The target is a MarR family transcription regulator from Lactiplantibacillus. The site of interest is a patch of its surface where helix ends, loops and short strands come together.

The target sequence: MDLSTIYKKGVLTIEYFSLTKYIAGIYRESKNSINTQLQALNIRATESDLLLVVYDHPAQTQKDLAASLMLDPSLLARTVRQLEQRQLVIRFRDPADQRSLRISLTPAGEQIAIAIKKTLIDWWHDFFAAHPEVNEQVFTNQLQQVYLALQEKRD

We start from a helical minibinder of 92 residues: DEDDDEDEEEDEGVTEEERERFRVVVLGAARRFIDMLEEKGPEDPLARRYERRAKKIYNKAMDKNASLKYLQRLLVRLQRLKKRYEREDAAQ

Predicted starting complex, target first:
């Protein structure tokens, strides 16, 4: 990383490590938007993350799901068991590959995931409406490009 | 098509209620993917290609003779189809 220090007056500051703080803050605020809803549904934050990921990608293996959520495998297994006991997810083995379990949502789990997604969608829509100085299209496209680039690097 | 994928040992120890519960899961997941693809509009050839494939999975899951194992295979196939779509879409 080239640390650009402007020795002239009117100096620029180095912003790269601040990006991590910005991303963490944005994540925290969006997650806070669903906290009351999660309490009403008796869903923990980790459980909500799992429900949302499985909603978007049903039938992932437990191994891939743990990697996707960046969760320790024992914590993932415990979370899946708790959701299965509440009949919000199902586990099954791929008939063509009996070595691993796959996770999908029940209709009840889907209803919860939809409700959480709606709250997050509404939060972002309200944010952009209240902050027109932020270009929604540019922000979304650039953030997505960074996210996709990070996924390609991991492969 | 259907016979090639059917598990001849289907439903041993499986109740009709258990199979139908899983069928609902497959249909729901397929419908969500189809709806997302339809929202891409009629002039997106990648989305149209994957919509046809997702609809085939949906129709196979509607077959009331489908075994639990077959429904499970359909759901895995749907998951792989969606991941492939996302990679191809990102590459455009």

Every structure here is a model, and every effect on binding is a prediction drawn from such models, with nothing measured.

On the target, the strands present the hydrophobic I90 and F92 and the charged R102. The loops supply P58, A59, D94 and P95, and the helices add Y55, P107 and E110. The binder faces this surface with its first and third helices. At each step we make a substitution in the best design so far, which we call the template.

## Step 1: R32->N

As a variant of the template, R32->N is predicted to be a weaker binder. In the binder's first helix, R32 lies against the target's Y55 and E110, hydrogen bonds to the Y55 backbone and forms a salt bridge with E110. Asparagine still touches Y55 and hydrogen bonds to E110, but being shorter and neutral, it gives up the backbone bond and the charge pair. Those losses probably explain the drop.

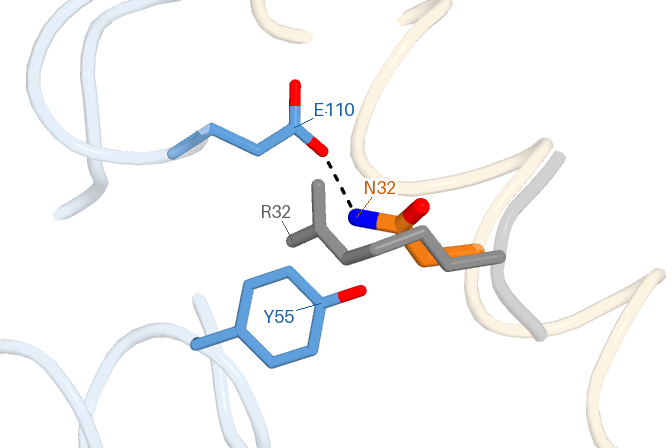
R32->N beside the target's Y55 and E110, with the old side chain gray, the new one orange and target residues blue. These views use one predicted model apiece and draw its polar contacts as dashes; the text counts only contacts that most of the models share.

## Step 2: R80->D

R80->D makes predicted binding weaker. R80, in the binder's third helix, sits near the target's R102, so removing one of two like charges might seem helpful. Yet aspartate finds no lasting partner, and new contacts elsewhere, binder L75 with target P58 and binder Q79 with target H57, do not compensate. One possible reason is that the target's acidic D94 is also nearby.

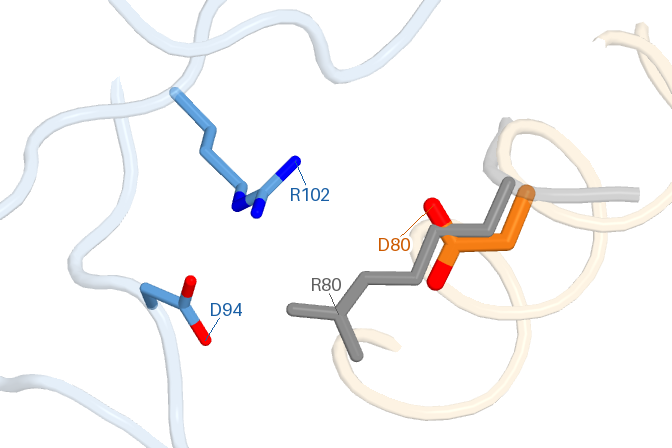
R80->D with the target's D94 and R102.

## Step 3: R87->K

If the binder undergoes R87->K, the complex is expected to form about as readily. Neither side chain, near the end of the third helix, stays in contact with the target, and the charge is preserved.

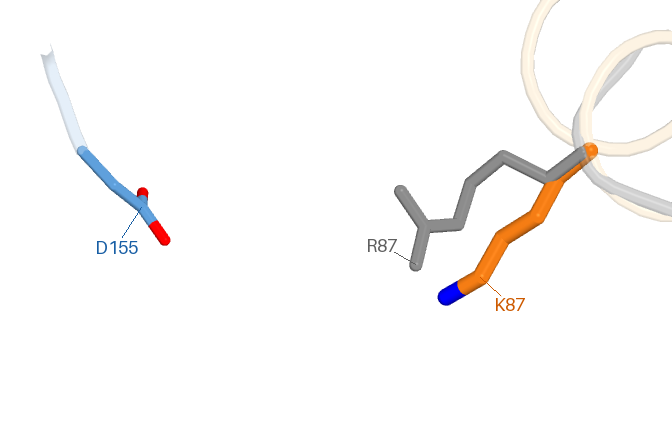
R87->K with the target's D155.

## Step 4: R32->A

The R32->A variant is predicted to bind far less tightly than the template. Alanine still touches the target's Y55, but loses the backbone hydrogen bond and all contact with E110. Think back to asparagine, which keeps a polar link to E110 and costs less. The ordering suggests that polar interactions supply much of this position's value.

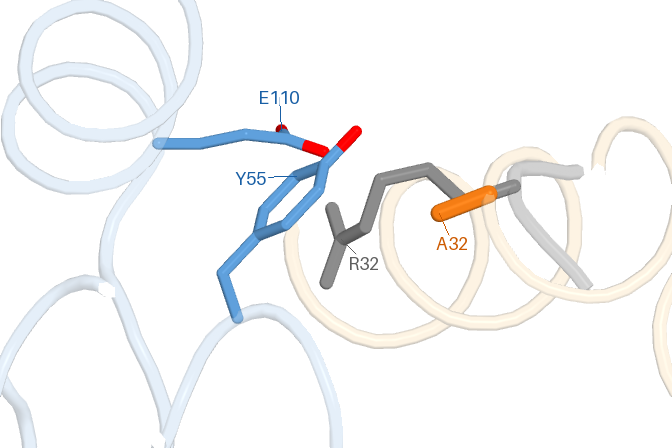
R32->A with the target's Y55 and E110.

## Step 5: A29->R

Set against the template, A29->R underperforms badly in the prediction. The binder's A29, in the first helix, rests against the target's P58. With arginine, the model finds no reliable arrangement of the complex, so we have no new contacts to read. A gap that suits a methyl group probably cannot hold a long, charged chain.

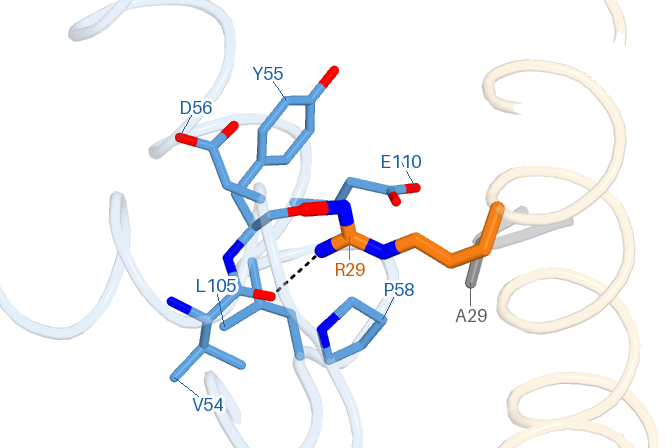
A29->R among the target's V54, Y55, D56, P58, L105 and E110.

## Step 6: R73->K

For R73->K, we compute essentially unaltered binding. Both residues lean from the third helix onto the target's P95. A proline ring offers a nonpolar surface, which the hydrocarbon stem of either side chain can presumably cover.

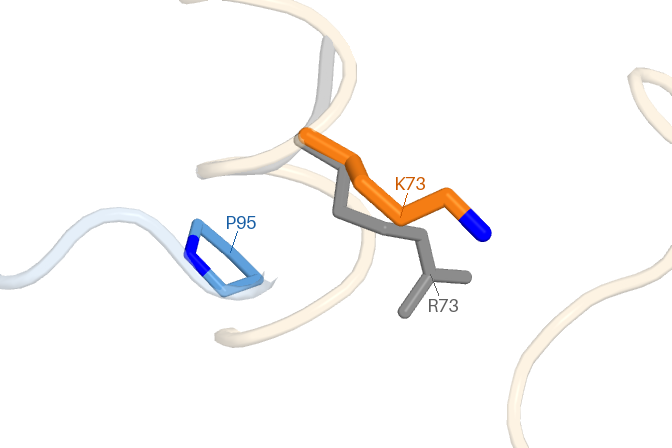
R73->K with the target's P95.

## Step 7: L75->A

The L75->A variant is a stronger predicted binder than the template. Leucine, in the third helix, contacts the target's A59 and F92, while alanine keeps only F92. The binder's V76 also loses its contact with F92, and Q79 loses its contact with P58, but Q79 gains a hydrogen bond to the target's R102.

Why would less contact help? Plausibly, removing bulk lets the helix settle into a position where that bond can form. We carry L75->A forward in the template.

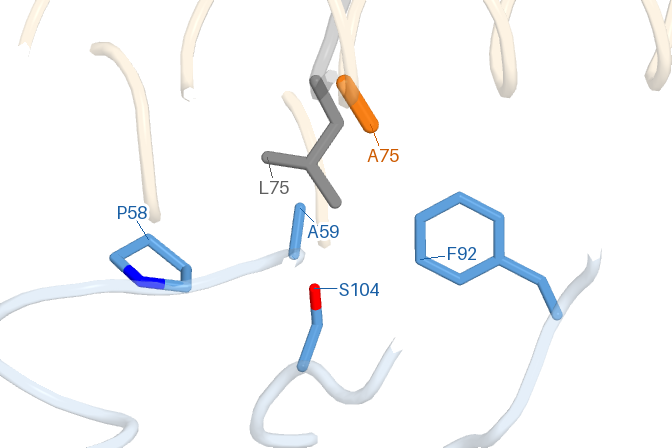
L75->A with the target's P58, A59, F92 and S104.

## Step 8: V24->A

V24->A makes little difference to modelled binding. Valine and alanine alike only graze the target's P107 from the first helix, so trimming this side chain seems to remove little of use. The template keeps valine.

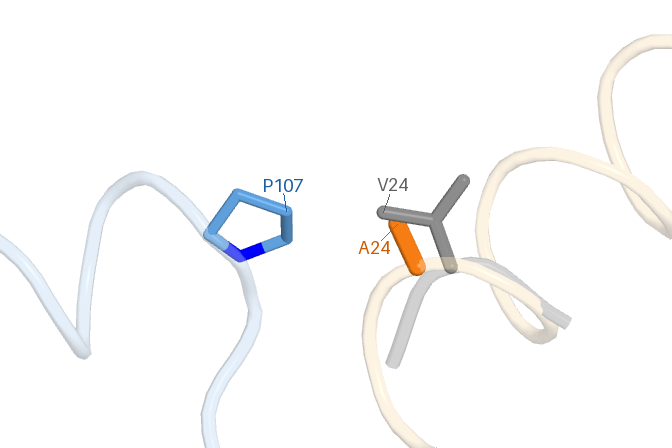
V24->A with the target's P107.

## Step 9: Q72->R

With Q72->R, the complex is predicted to form far less readily. Glutamine, in the third helix, sits against the target's F92 and P95, and so does arginine. The binder even adds contacts, from Q79 to the target's Q60 and from K82 to its H57. The contacts do not explain this loss, though the extra length or charge may be unwelcome.

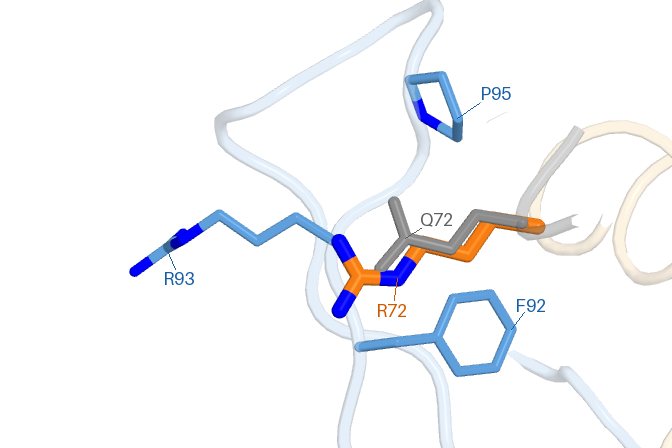
Q72->R with the target's F92, R93 and P95.

## Step 10: V25->R

Taken alone, V25->R is expected to bind much less tightly than the template. Here the first helix's V25 lightly brushes the target's stretch from S104 to P107, and with arginine the binder has no dependable placement. A light contact need not mean spare room: valine may occupy a space too confined for a large, charged group.

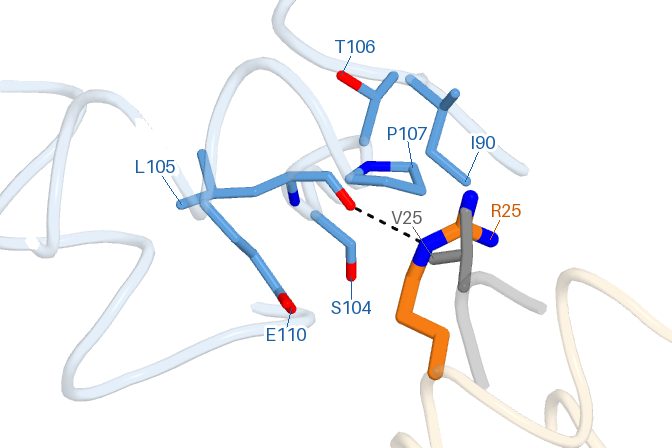
V25->R with the target's I90, S104 to P107, and E110.

## Step 11: V76->H

V76->H falls far short of the template in predicted binding. The compact valine, in the third helix, nestles against the target's D94 and R102. With histidine, the model cannot settle on a bound structure. Although those neighbours are polar, a rigid ring is probably too bulky to fit beside them.

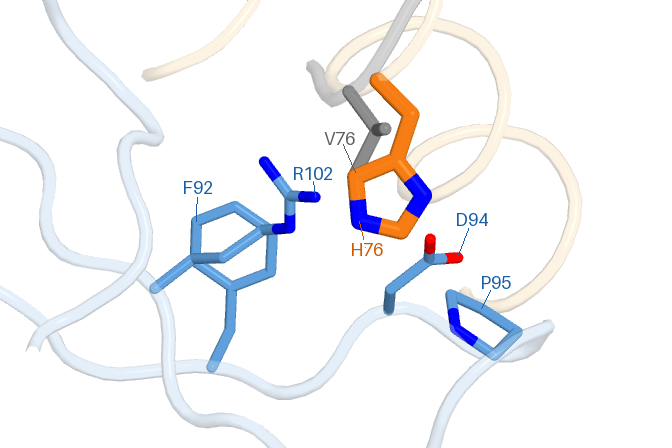
V76->H laid onto the template's pose, with the target's F92, D94, P95 and R102.

## Step 12: G28->R

The computed result for G28->R is tighter binding. Glycine makes no persistent contact from this spot in the first helix. Arginine reaches across, lies along the target's P107 and E110, and forms a salt bridge with E110, which already pairs with the binder's R32.

The gain likely comes from that added surface and charge pairing, and arginine also generally suits a helix better than glycine. Notice how differently it fares one position along, at 29. G28->R joins L75->A in the template.

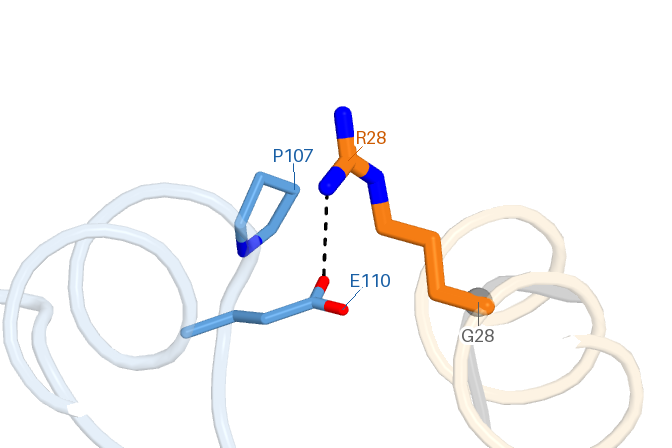
G28->R with the target's P107 and E110.

## Step 13: F22->M

As a variant of this template, F22->M is predicted to be about equally effective. From the first helix, both side chains cover the target's I90 and F92, suggesting that hydrophobic bulk matters more than an aromatic ring. The binder's R21 gains contact with I90 and its V24 with P107, without a clear benefit, so phenylalanine stays.

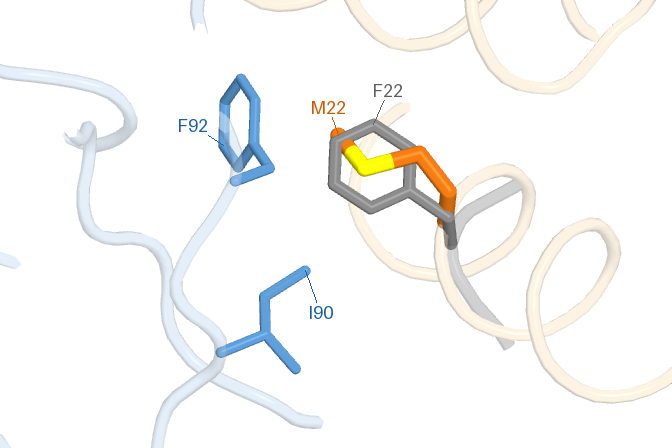
F22->M with the target's I90 and F92.

## Step 14: R80->K

R80->K leaves predicted binding much the same. In the current template, R80 forms a salt bridge with the target's D94 while remaining close to R102. Lysine drops that bridge and only skims R102, so the bridge itself appears dispensable. Given the earlier loss with aspartate, a long, positive side chain may simply suit these surroundings better than a short acid.

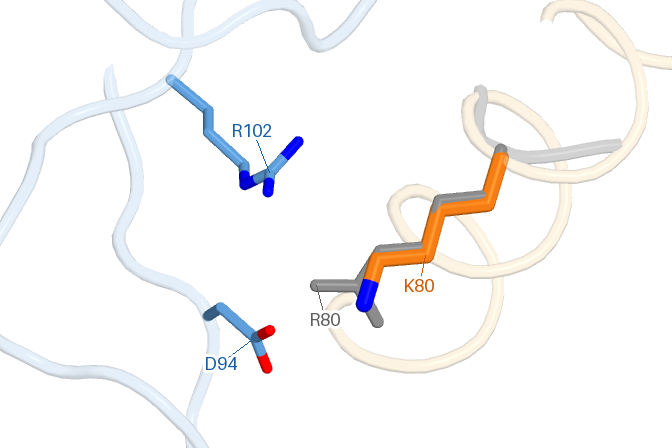
R80->K with the target's D94 and R102.

## Step 15: K69->T

After K69->T, the modelled complex forms about as readily. Lysine, early in the third helix, touches the target's P95, and the shorter, neutral threonine does too. Neither length nor charge seems essential here.

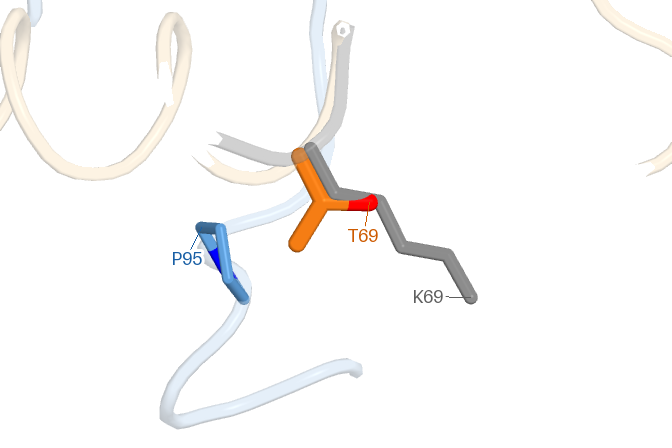
K69->T with the target's P95.

## Step 16: K69->I

On its own, K69->I is expected to bind about as tightly as the template. Isoleucine maintains the contact with the target's P95, and the binder's V76 regains contact with F92. Charged, polar and hydrophobic residues all fare alike at 69, which points to a tolerant position. We keep lysine.

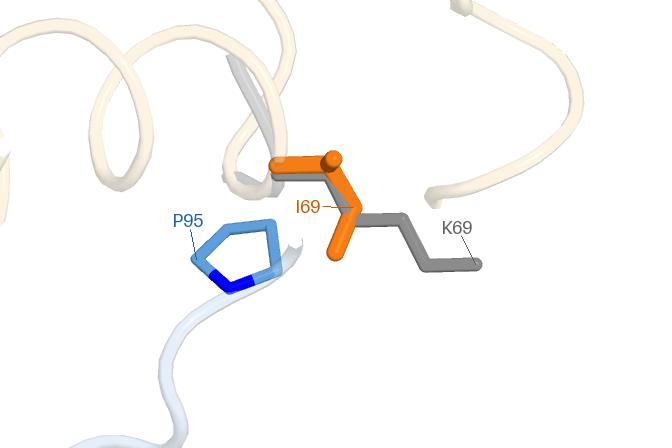
K69->I with the target's P95.

## Step 17: A75->K

Compared with the template, A75->K does far worse in the prediction. Alanine sits against the target's F92, whereas lysine leaves the model without a trustworthy complex. Since alanine also beats leucine, space is probably tight here, and burying a charge would add to the cost.

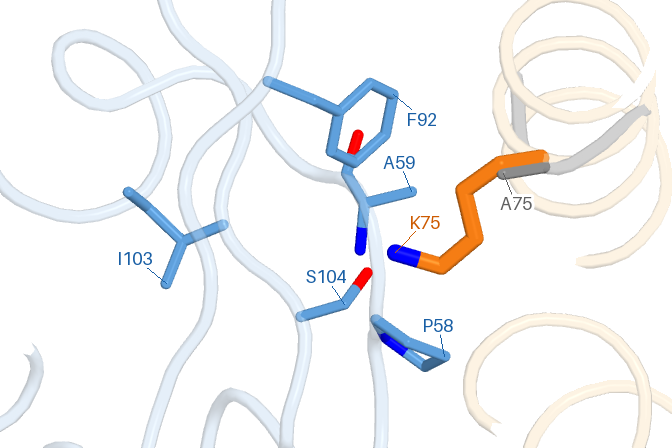
A75->K laid onto the template's pose, with the target's P58, A59, F92, I103 and S104.

## Step 18: V76->Y

For V76->Y, the calculation gives much weaker binding. Valine fits against the target's D94 and R102, but with tyrosine no convincing bound arrangement emerges. This echoes histidine: two different rings in place of a small branched side chain, both probably crowding the interface.

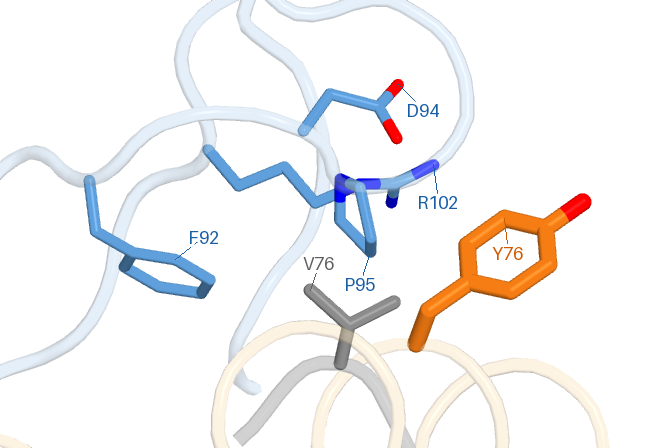
V76->Y with the target's F92, D94, P95 and R102.

## What this target wants

The best design overall is G28->R/L75->A. Its interface is modelled with confidence, and its predicted binding is far better than that of the starting design.

The final sequence: DEDDDEDEEEDEGVTEEERERFRVVVLRAARRFIDMLEEKGPEDPLARRYERRAKKIYNKAMDKNASLKYLQRLAVRLQRLKKRYEREDAAQ

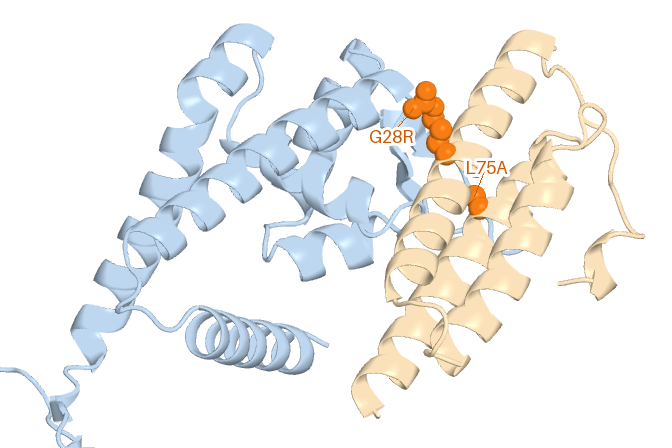
The whole final complex, with the target pale blue, the binder pale orange and the substituted side chains of G28->R/L75->A as orange spheres.

On the binder's first helix, the predictions favor arginines at 28 and 32, both pairing with the target's E110, with R32 also bonding to the Y55 backbone. They favor a sizeable hydrophobic residue at 22, over the target's I90 and F92.

Where the surfaces meet closely, they favor compact side chains on the binder: V25 by the target's I90, A29 on P58, A75 on F92, and V76 against D94 and R102. Along the third helix, glutamine is preferred to arginine at 72, and arginine or lysine to aspartate at 80. The binder's Q79, K82 and E86 hydrogen bond to the target's R102, D56 backbone and H57 respectively, though no substitution tests their worth. Binder positions 24, 69, 73 and 87 tolerate the changes tried.

Above all, the predictions argue against shortening R32, placing long, charged side chains at 25, 29, 72 or 75, or putting a ring at 76. They favor keeping the close contacts small and adding reach where there is both room and an opposite charge to meet.